# Substitutions in an antibody Fv against a bacterial acyl carrier protein

Target, acyl carrier protein: MSEDIGVADRVVALLTQRLGILPEMVKPTAELAEDLGVDSVDAVEFTLGLEREFNVALPDQVIADVRTVQDVIDLVRERTRALSEAGRG

Starting Fv, with heavy (H:) and light (L:) chains each numbered sequentially: VH: EVQLQQSGPGLVKPSQTLSLTCAISGDSITNSRFIWNWIRQSPSRGLEWLGRTLYYGKWLNDYAVSVKSRITINPDTSKNQFSLQLNSVTPEDTAVYYCARVDLLYFSSDGDTDLDVWGQGTMVTVSS VL: QAVVTQPASVSGSPGQSITISCTGTSSDVGRFALVSWYQQHPGKAPKLIIYEDSKRPSGISYRFSGSKSGNTASLTISGLQAEDEANYYCSSRANLKSFGGGTKVTVL

The two are predicted to dock like this:
């Protein structure tokens, strides 16, 4: 579970393959809304894609502060780590 | 079975507002599984996506850049329908208008679909 | 200004296979993703026949198949039948549902 070293590549794949965003625009510092044009319905589709791809829950309060591609990657890593640790109990 | 029934006037004068309605039967407009779209078709531009609305905890809308300044899509939960308003029309807005559904299959194992259920179409002519 | 390009027409005889191309043609080529195909008979609404490049919705004949390589998607209709005579449109999810200009299929 914690060995999912492809998190960044898989996040980028959702943005490029599912939302059609140009690969060269998907930099860690790129803002989802202002730089990549992710609008409100795109954000729902992306969030659902992340939840399915990584088997995590991303409710609204968890994603409220996400602005950049790196924020998404960090959040996914945090949520997958938390699930792994909860399962140890 | 999901069906989309369109209604609205077929003739609109230039500079006025085009208004169409799409009534949904077989599903709820507040079901977050579905995205509700408007598309139009003309000989000069072919098929053109105009915008969409989705209920996901709140109502969300996206509009095509080409019409963003003139378009509004309004859901009506009490009537289980959604409307299209396009302001300041010109003859270039003459088209057959369709409403259509996208099924977000994240609530199933099959992945997303695309515009899988369409209304019957409404021919709208913009003419003096 | 379609983001994608289709041939204006394709024809074939009953029983043959035909292929319709859909090619991304703008600076937004990298947003040529999740291609869908729609069939439209005269006076009718479009009908989804392929989504996500190659998947068929329930109820769509296996004679319709889709593929994509690079910036070109293809719809193949095998065992061509008279009822296949229609207009066919491709779309890309990128650029707010870019549609091709359509291809008229004629069954000779």
């Amino acid at each position: 579970m914690s060995e999912d070293i492809g998190v960044a590549d898989r996040v980028v794949a959702l943005l490029t393959q599912r939302l059609g965003i140009l690969p060269e625009m998907v930099k860690p510092t790129a803002e989802l809304a202002e730089d990549l044009g992710v609008d409100s319905v795109d954000a729902v589709e992306f969030t659902l894609g992340l939840e399915r791809e990584f088997n995590v829950a991303l409710p609204d309060q968890v994603i409220a502060d996400v602005r950049t591609v790196q924020d998404v990657i960090d959040l996914v890593r945090e949520r997958t780590r938390a699930l792994s640790e909860a399962g140890r109990g | 079975e999901v069906q989309l029934q369109q209604s609205g006037p077929g003739l609109v004068k230039p500079s006025q507002t085009l208004s169409l309605t799409c009534a949904i039967s077989g599903d709820s407009i507040t079901n977050s599984r579905f995205i509700w779209n408007w598309i139009r078709q003309s000989p000069s531009r072919g098929l053109e996506w105009l915008g969409r609305t989705l209920y996901y905890g709140k109502w969300l809308n996206d509009y095509a850049v080409s019409v963003k300044s003139r378009i509004t899509i309004n859901p009506d939960t009490s009537k289980n329908q959604f409307s299209l308003q396009l302001n300041s029309v010109t003859p270039e807005d003459t088209a057959v208008y369709y409403c259509a559904r996208v099924d977000l299959l994240y609530f199933s194992s099959d992945g997303d679909t695309d515009l899988d259920v369409w209304g019957q179409g409404t021919m709208v002519t913009v003419s003096s | 200004q379609a983001v994608v390009t289709q041939p204006a027409s394709v024809s074939g005889s009953p029983g043959q296979s035909i292929t319709i191309s859909c090619t991304g043609t703008s600076s937004d080529v990298g947003r040529f993703a999740l291609v869908s195909w729609y069939q439209q008979h005269p006076g009718k609404a479009p009908k989804l026949i392929i989504y996500e490049d190659s998947k068929r919705p329930s109820g769509i004949s296996y004679r319709f198949s889709g593929s994509k390589s690079g910036n070109t998607a293809s719809l193949t209709i095998s065992g061509l039948q008279a009822e296949d005579e229609a207009n066919y449109y491709c779309s890309s999810r990128a650029n707010l549902k870019s549609f091709g200009g359509g291809t008229k299929v004629t069954v000779l």

All structures and binding changes here are computed predictions, not laboratory measurements.

## Round 1: H:I35F

H:I35, in CDR-H1, packs against the target's E45. If it becomes phenylalanine, the complex is predicted to form about as readily. The ring keeps E45 and also reaches V41, so there seems to be room for it in this pose, but the extra contact brings no clear gain. The starting design remains the current lead.

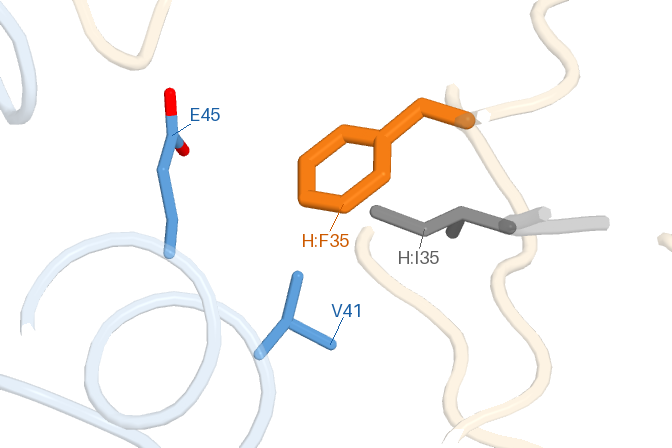
H:I35F beside the target's V41 and E45, with the old side chain gray, the new one orange and target residues blue. Only one of the repeated predictions is pictured each time, with dashes for its possible hydrogen bonds; the text goes by what most predictions agree on, which may be fewer bonds.

## Round 2: H:N61D

H:N61, in CDR-H2, just brushes the target's S40 and V41. The predicted consequence of H:N61D is preserved binding. The aspartate only grazes V41, probably too peripheral a position for the added charge to matter. It is not carried forward.

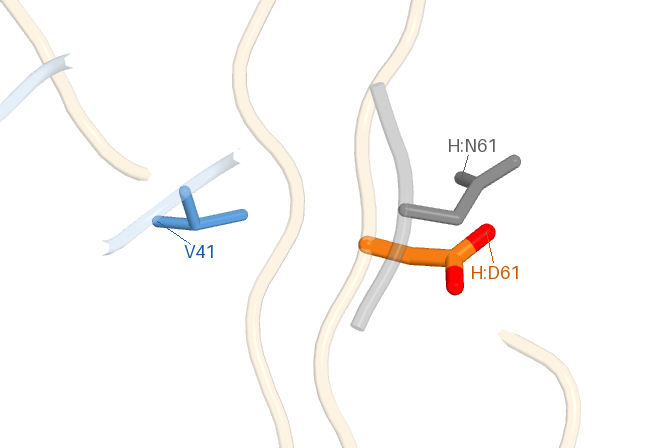
H:N61D near the target's V41.

## Round 3: H:L115I

H:L115, in CDR-H3, makes no lasting contact with the target. The H:L115I variant is predicted to bind better, and it becomes the current lead.

The isoleucine makes no steady contact either, but the interface changes around it. H:F107 now packs against the target's R18, and L:R93 against G20. H:Y106 leaves L48, and the salt bridges from H:D112 to R18 and from L:R93 to E45 are lost. The effect looks indirect: a beta-branched residue may alter how the loop sits.

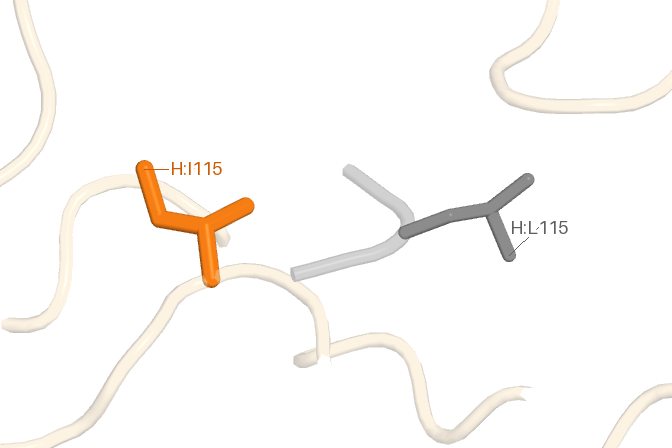
H:L115I, with the old binder laid onto the new pose and no target residue close enough to draw.

## Round 4: H:F107Y

H:F107, in CDR-H3, lies against the target's R18 and R52. With H:F107Y, the modelled complex weakens, and the current lead stands. The tyrosine holds neither arginine, and a new contact between L:A94 and the target's L19 does not compensate. An aromatic ring can pack well along an arginine side chain, and the added hydroxyl may not fit that arrangement.

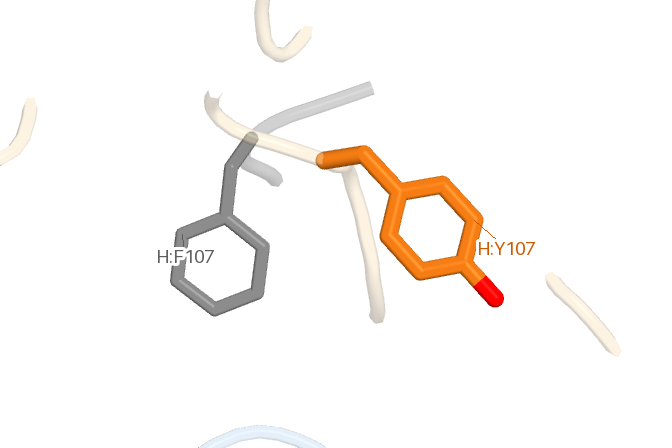
H:F107Y, with the old binder laid onto the new pose and no target residue within drawing range.

## Round 5: H:F107R, L:S27P and L:L34V

H:F107 rests on the target's R18 and R52, while in CDR-L1, L:S27 contacts P23 and L:L34 contacts Q17 and R18. Following these substitutions, the binder is expected to bind far less tightly, and they are dropped.

No reliable pose emerges. An arginine placed between two target arginines could be repelled, but the proline may also distort CDR-L1 and the valine shortens a packing side chain. Their effects cannot be separated.

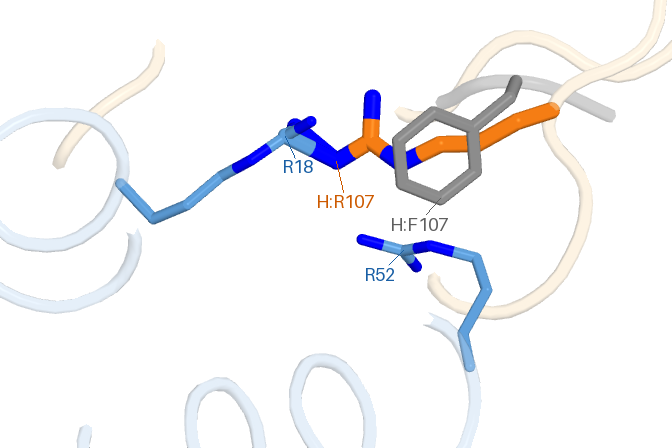
H:F107R with the target's R18 and R52.

## Round 6: H:L60Q, L:A33N and L:A94M

H:L60, in CDR-H2, covers the target's S40 and V41. L:A33 grazes Q17, and L:A94, in CDR-L3, has no steady partner. If all three are replaced, the complex is predicted to form far less readily, so the current lead stays.

The binder has no well-defined placement. Glutamine puts a polar group against a valine, and both alanines give way to larger residues that might crowd the interface. Any of these could contribute.

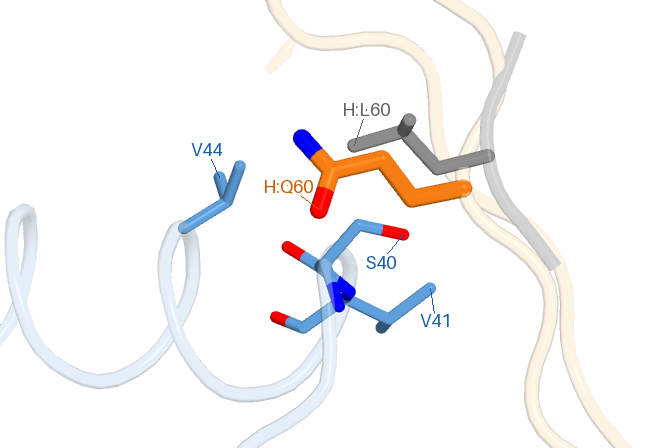
H:L60Q, laid onto the earlier pose, with the target's S40, V41 and V44.

## Round 7: H:Y56R, H:L60A and H:Y106F

H:Y56, in CDR-H2, packs against the target's V44 and L48, and H:L60 against S40 and V41. H:Y106, in CDR-H3, only skims R18. The computed consequence is greatly weakened binding, and the set is discarded.

The pose is too uncertain to read contacts from. V41, V44 and L48 form a hydrophobic stripe along one helix, and adding a charge there while trimming a leucine plausibly spoils its cover, though no single substitution is isolated.

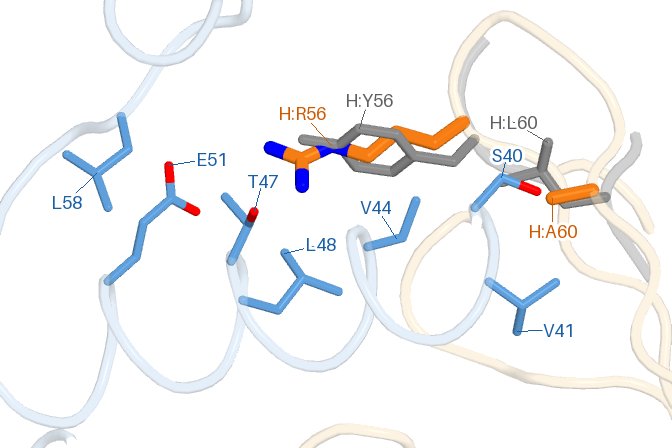
H:Y56R and H:L60A among target residues including S40, V41, V44 and L48.

## Round 8: H:Y106V

H:Y106 has just its glancing contact with the target's R18. The H:Y106V variant is predicted to bind about equally and is not kept.

The valine packs against the target's R52, H:L54 gains V41, and H:N61 forms a backbone hydrogen bond with S40. H:D62 moves away from the like-charged D39, while H:F107 loses R18. These changes appear to balance, and the aromatic ring seems dispensable in this pose.

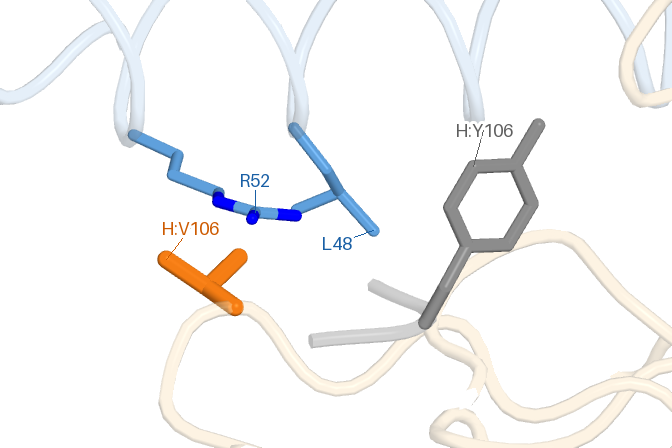
H:Y106V with the target's L48 and R52, the old binder laid onto the new pose.

## Round 9: H:Y106G

The same tyrosine, at the edge of the target's R18, now becomes glycine. Owing to H:Y106G, the complex is predicted to weaken, leaving the current lead in place.

Glycine makes no steady contact, and H:F107 again loses R18. Valine shared that loss without a penalty, so the likelier explanation is that the position needs some side chain, for packing or to restrain the loop.

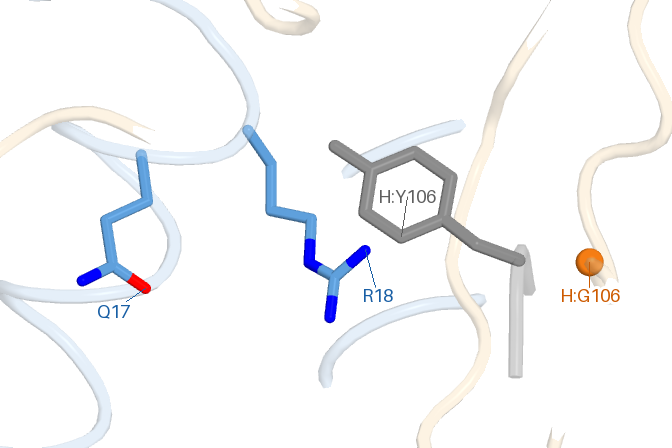
H:Y106G with the target's Q17 and R18.

## Round 10: H:L105Y, H:Y106K and L:R93N

In CDR-H3, H:L105 packs against the target's L48 and R52, and H:Y106 brushes R18. L:R93, in CDR-L3, rests on G20. Following these substitutions, predicted binding is much less tight, and none is retained.

No convincing complex is modelled. The tyrosine adds bulk, the lysine brings positive charge near target arginines, and the asparagine shortens a contacting side chain. The round cannot tell us which matters.

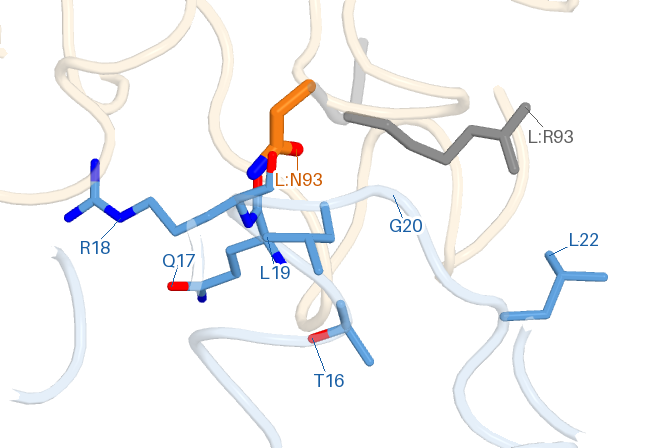
L:R93N, laid onto the earlier pose, near target residues including R18, L19 and G20.

## Round 11: H:Y56R, H:L105V and L:S27I

H:Y56 covers the target's V44 and L48, H:L105 contacts L48 and R52, and L:S27 sits against P23. If the binder takes these substitutions, the complex is expected to form much less readily. The current lead is unchanged.

The binder finds no dependable position. H:Y56R is shared with round 7, which casts suspicion on a charge over the hydrophobic stripe, but both times it comes with other changes.

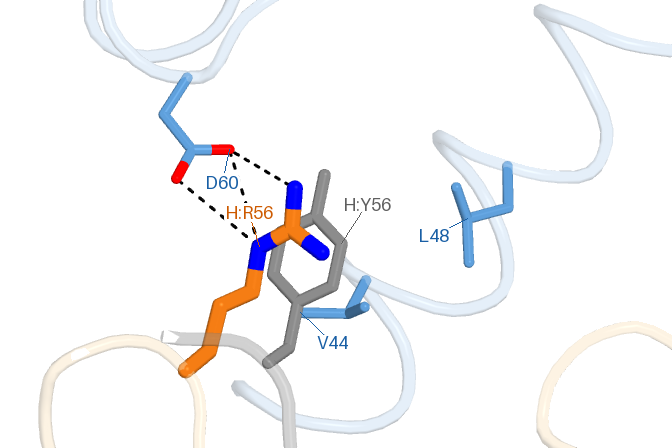
H:Y56R with the target's V44, L48 and D60.

## Round 12: H:L104Y

H:L104, in CDR-H3, packs against the target's E45 and L48. The modelled consequence of H:L104Y is weakened binding, so the leucine stays. Tyrosine keeps E45 but loses L48, and L:R93 comes off G20. A compact aliphatic side chain probably fits this helical surface better than a long, flat ring.

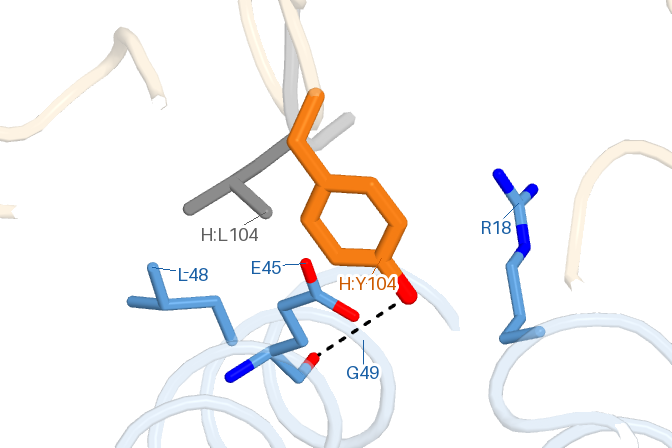
H:L104Y with the target's R18, E45, L48 and G49.

## Round 13: H:R52K, H:L60V and H:Y106I

H:R52, in CDR-H2, lies on the target's V41 and forms salt bridges with D42 and E45. H:L60 contacts S40 and V41, and H:Y106 grazes R18. The triple variant is predicted to bind far worse and is set aside.

Its pose is unresolved. Lysine keeps the charge but lacks the broad guanidinium group that can bridge two carboxylates. That is a plausible cause, though the other two substitutions cannot be excluded.

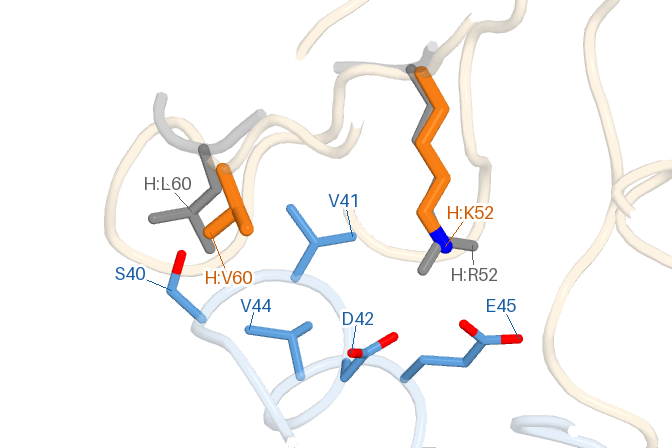
H:R52K and H:L60V, laid onto the earlier pose, with the target's S40, V41, D42, V44 and E45.

## Round 14: H:L105V

H:L105 sits against the target's L48 and R52. With H:L105V alone, the complex is predicted to hold about as before, and the current lead is retained.

The valine only brushes the target's R52, and H:F107 loses R18, so these contacts seem to be expendable here. The drop in round 11 therefore probably involves H:Y56R, L:S27I or the combination.

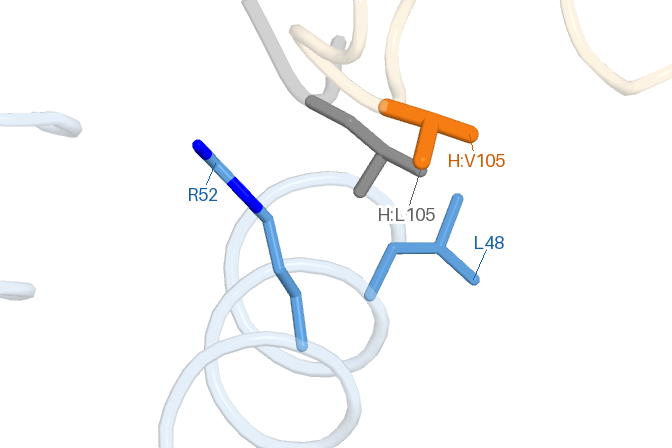
H:L105V with the target's L48 and R52.

## Round 15: H:L54D

H:L54, in CDR-H2, packs against the target's V44. Following H:L54D, the binder is expected to bind far less tightly, and the substitution is rejected.

This single change is enough to leave no credible pose. It probably removes hydrophobic packing and forces a carboxylate against a valine, on a helix that already carries the acidic D42 and E45.

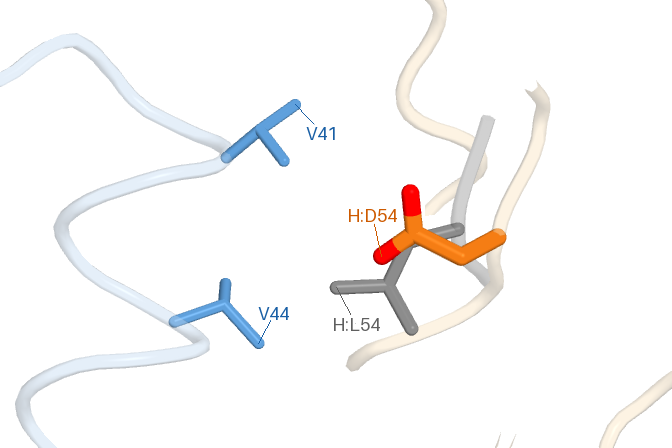
H:L54D with the target's V41 and V44.

## Round 16: H:R33K

H:R33, in CDR-H1, has no persistent contact with the target. If it becomes lysine, the complex is predicted to form more readily, and this variant, which also carries H:L115I, becomes the current lead. The lysine keeps the charge and likewise has no steady target partner, so the contacts do not explain the gain.

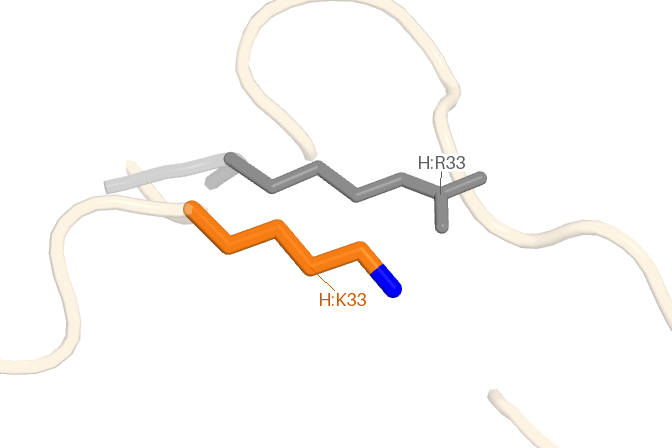
H:R33K, with no target residue near enough to draw.

## Round 17: H:I29V, L:V29G and L:A33G

H:I29, in CDR-H1, and L:V29, in CDR-L1, make no steady target contact, while L:A33 skims the target's Q17. The predicted consequence is strengthened binding, and all three enter the current lead.

The pose shifts. H:V29 still has no partner, L:G29 lightly touches L22 and M25, and L:G33 brushes Q17 and G20. H:R52 trades its salt bridge with E45 for one with D39. H:D62 gains hydrogen bonds to the side chain and backbone of S40, and both it and H:L60 stop packing on V41. The glycines may let CDR-L1 settle differently against the target, but the credit belongs to the set.

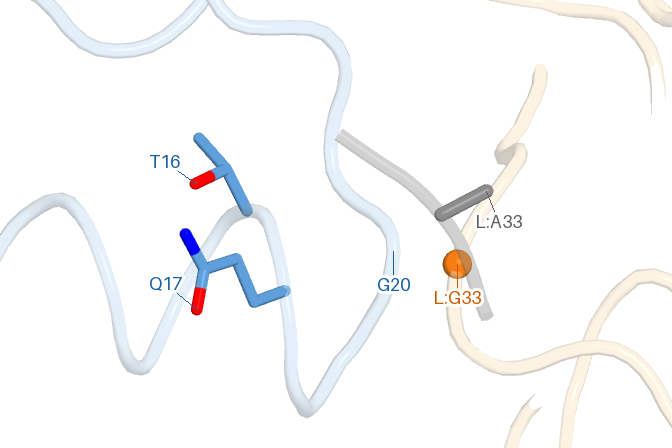
L:A33G with the target's T16, Q17 and G20, the old binder laid onto the new pose.

## Round 18: H:I35F

In the shifted pose, H:I35 packs against the target's V41. The H:I35F variant is now predicted to bind far worse and is not adopted.

The ring keeps V41 and L:L34 gains Q17, but H:D62 loses its packing on S40 and H:Y106 its backbone hydrogen bond with E45. This substitution was neutral in round 1, so the rearranged interface probably has less room for the extra bulk.

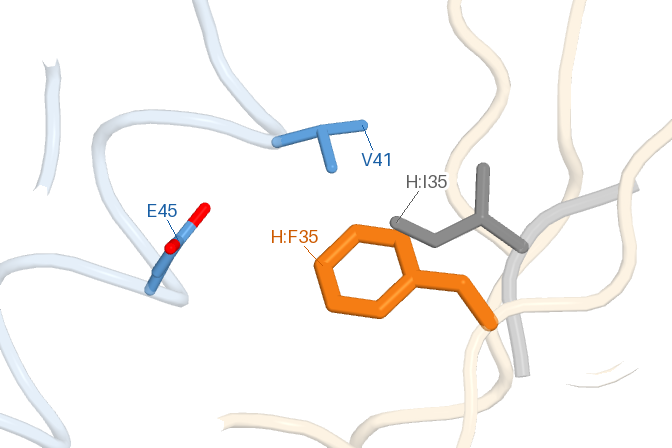
H:I35F in the current lead, with the target's V41 and E45.

## The best design and what the target wants

The best design comes from round 17 and carries H:I29V, H:R33K, H:L115I, L:V29G and L:A33G. It is predicted to bind far better than the start, with a confidently modelled interface.

Final sequence: VH: EVQLQQSGPGLVKPSQTLSLTCAISGDSVTNSKFIWNWIRQSPSRGLEWLGRTLYYGKWLNDYAVSVKSRITINPDTSKNQFSLQLNSVTPEDTAVYYCARVDLLYFSSDGDTDIDVWGQGTMVTVSS VL: QAVVTQPASVSGSPGQSITISCTGTSSDGGRFGLVSWYQQHPGKAPKLIIYEDSKRPSGISYRFSGSKSGNTASLTISGLQAEDEANYYCSSRANLKSFGGGTKVTVL

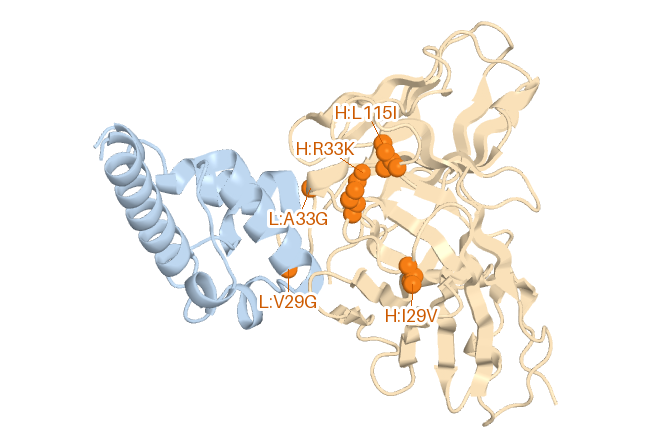
The final complex, with the target pale blue, the binder pale orange and side chains that differ from the start as orange spheres.

The predictions favor uncharged, largely hydrophobic cover for the target's V41, V44 and L48. H:I35 and H:L54 pack on V41, H:Y56 on V44 and L48, and H:L104 on V44 and E45, with H:L60 alongside on S40. H:L105 rests on R18 and H:Y106 on L48 and the target's R52, and both make backbone hydrogen bonds with E45. Each of these two tolerated valine, though only the earlier pose was tested.

The target's acidic D39 and D42 are met by positive charge. H:R52 bridges both, L:R31 and L:R93 pair with D42, and L:K97 pairs with D39. Exposed target backbone offers further anchors: L:R31 hydrogen-bonds to L19, L36 and G37, the backbone of L:F32 to G20, and H:D62 to S40 and V41, despite lying near the like-charged D39.

The predictions argue against aspartate at H:54, tyrosine at H:104 or H:107, glycine at H:106 and, in the final pose, phenylalanine at H:35. Every combination that replaced a well-packed residue also fared badly. What they favor is keeping the hydrophobic core and its basic partners intact while making small changes at or beyond the rim, where all the retained substitutions lie.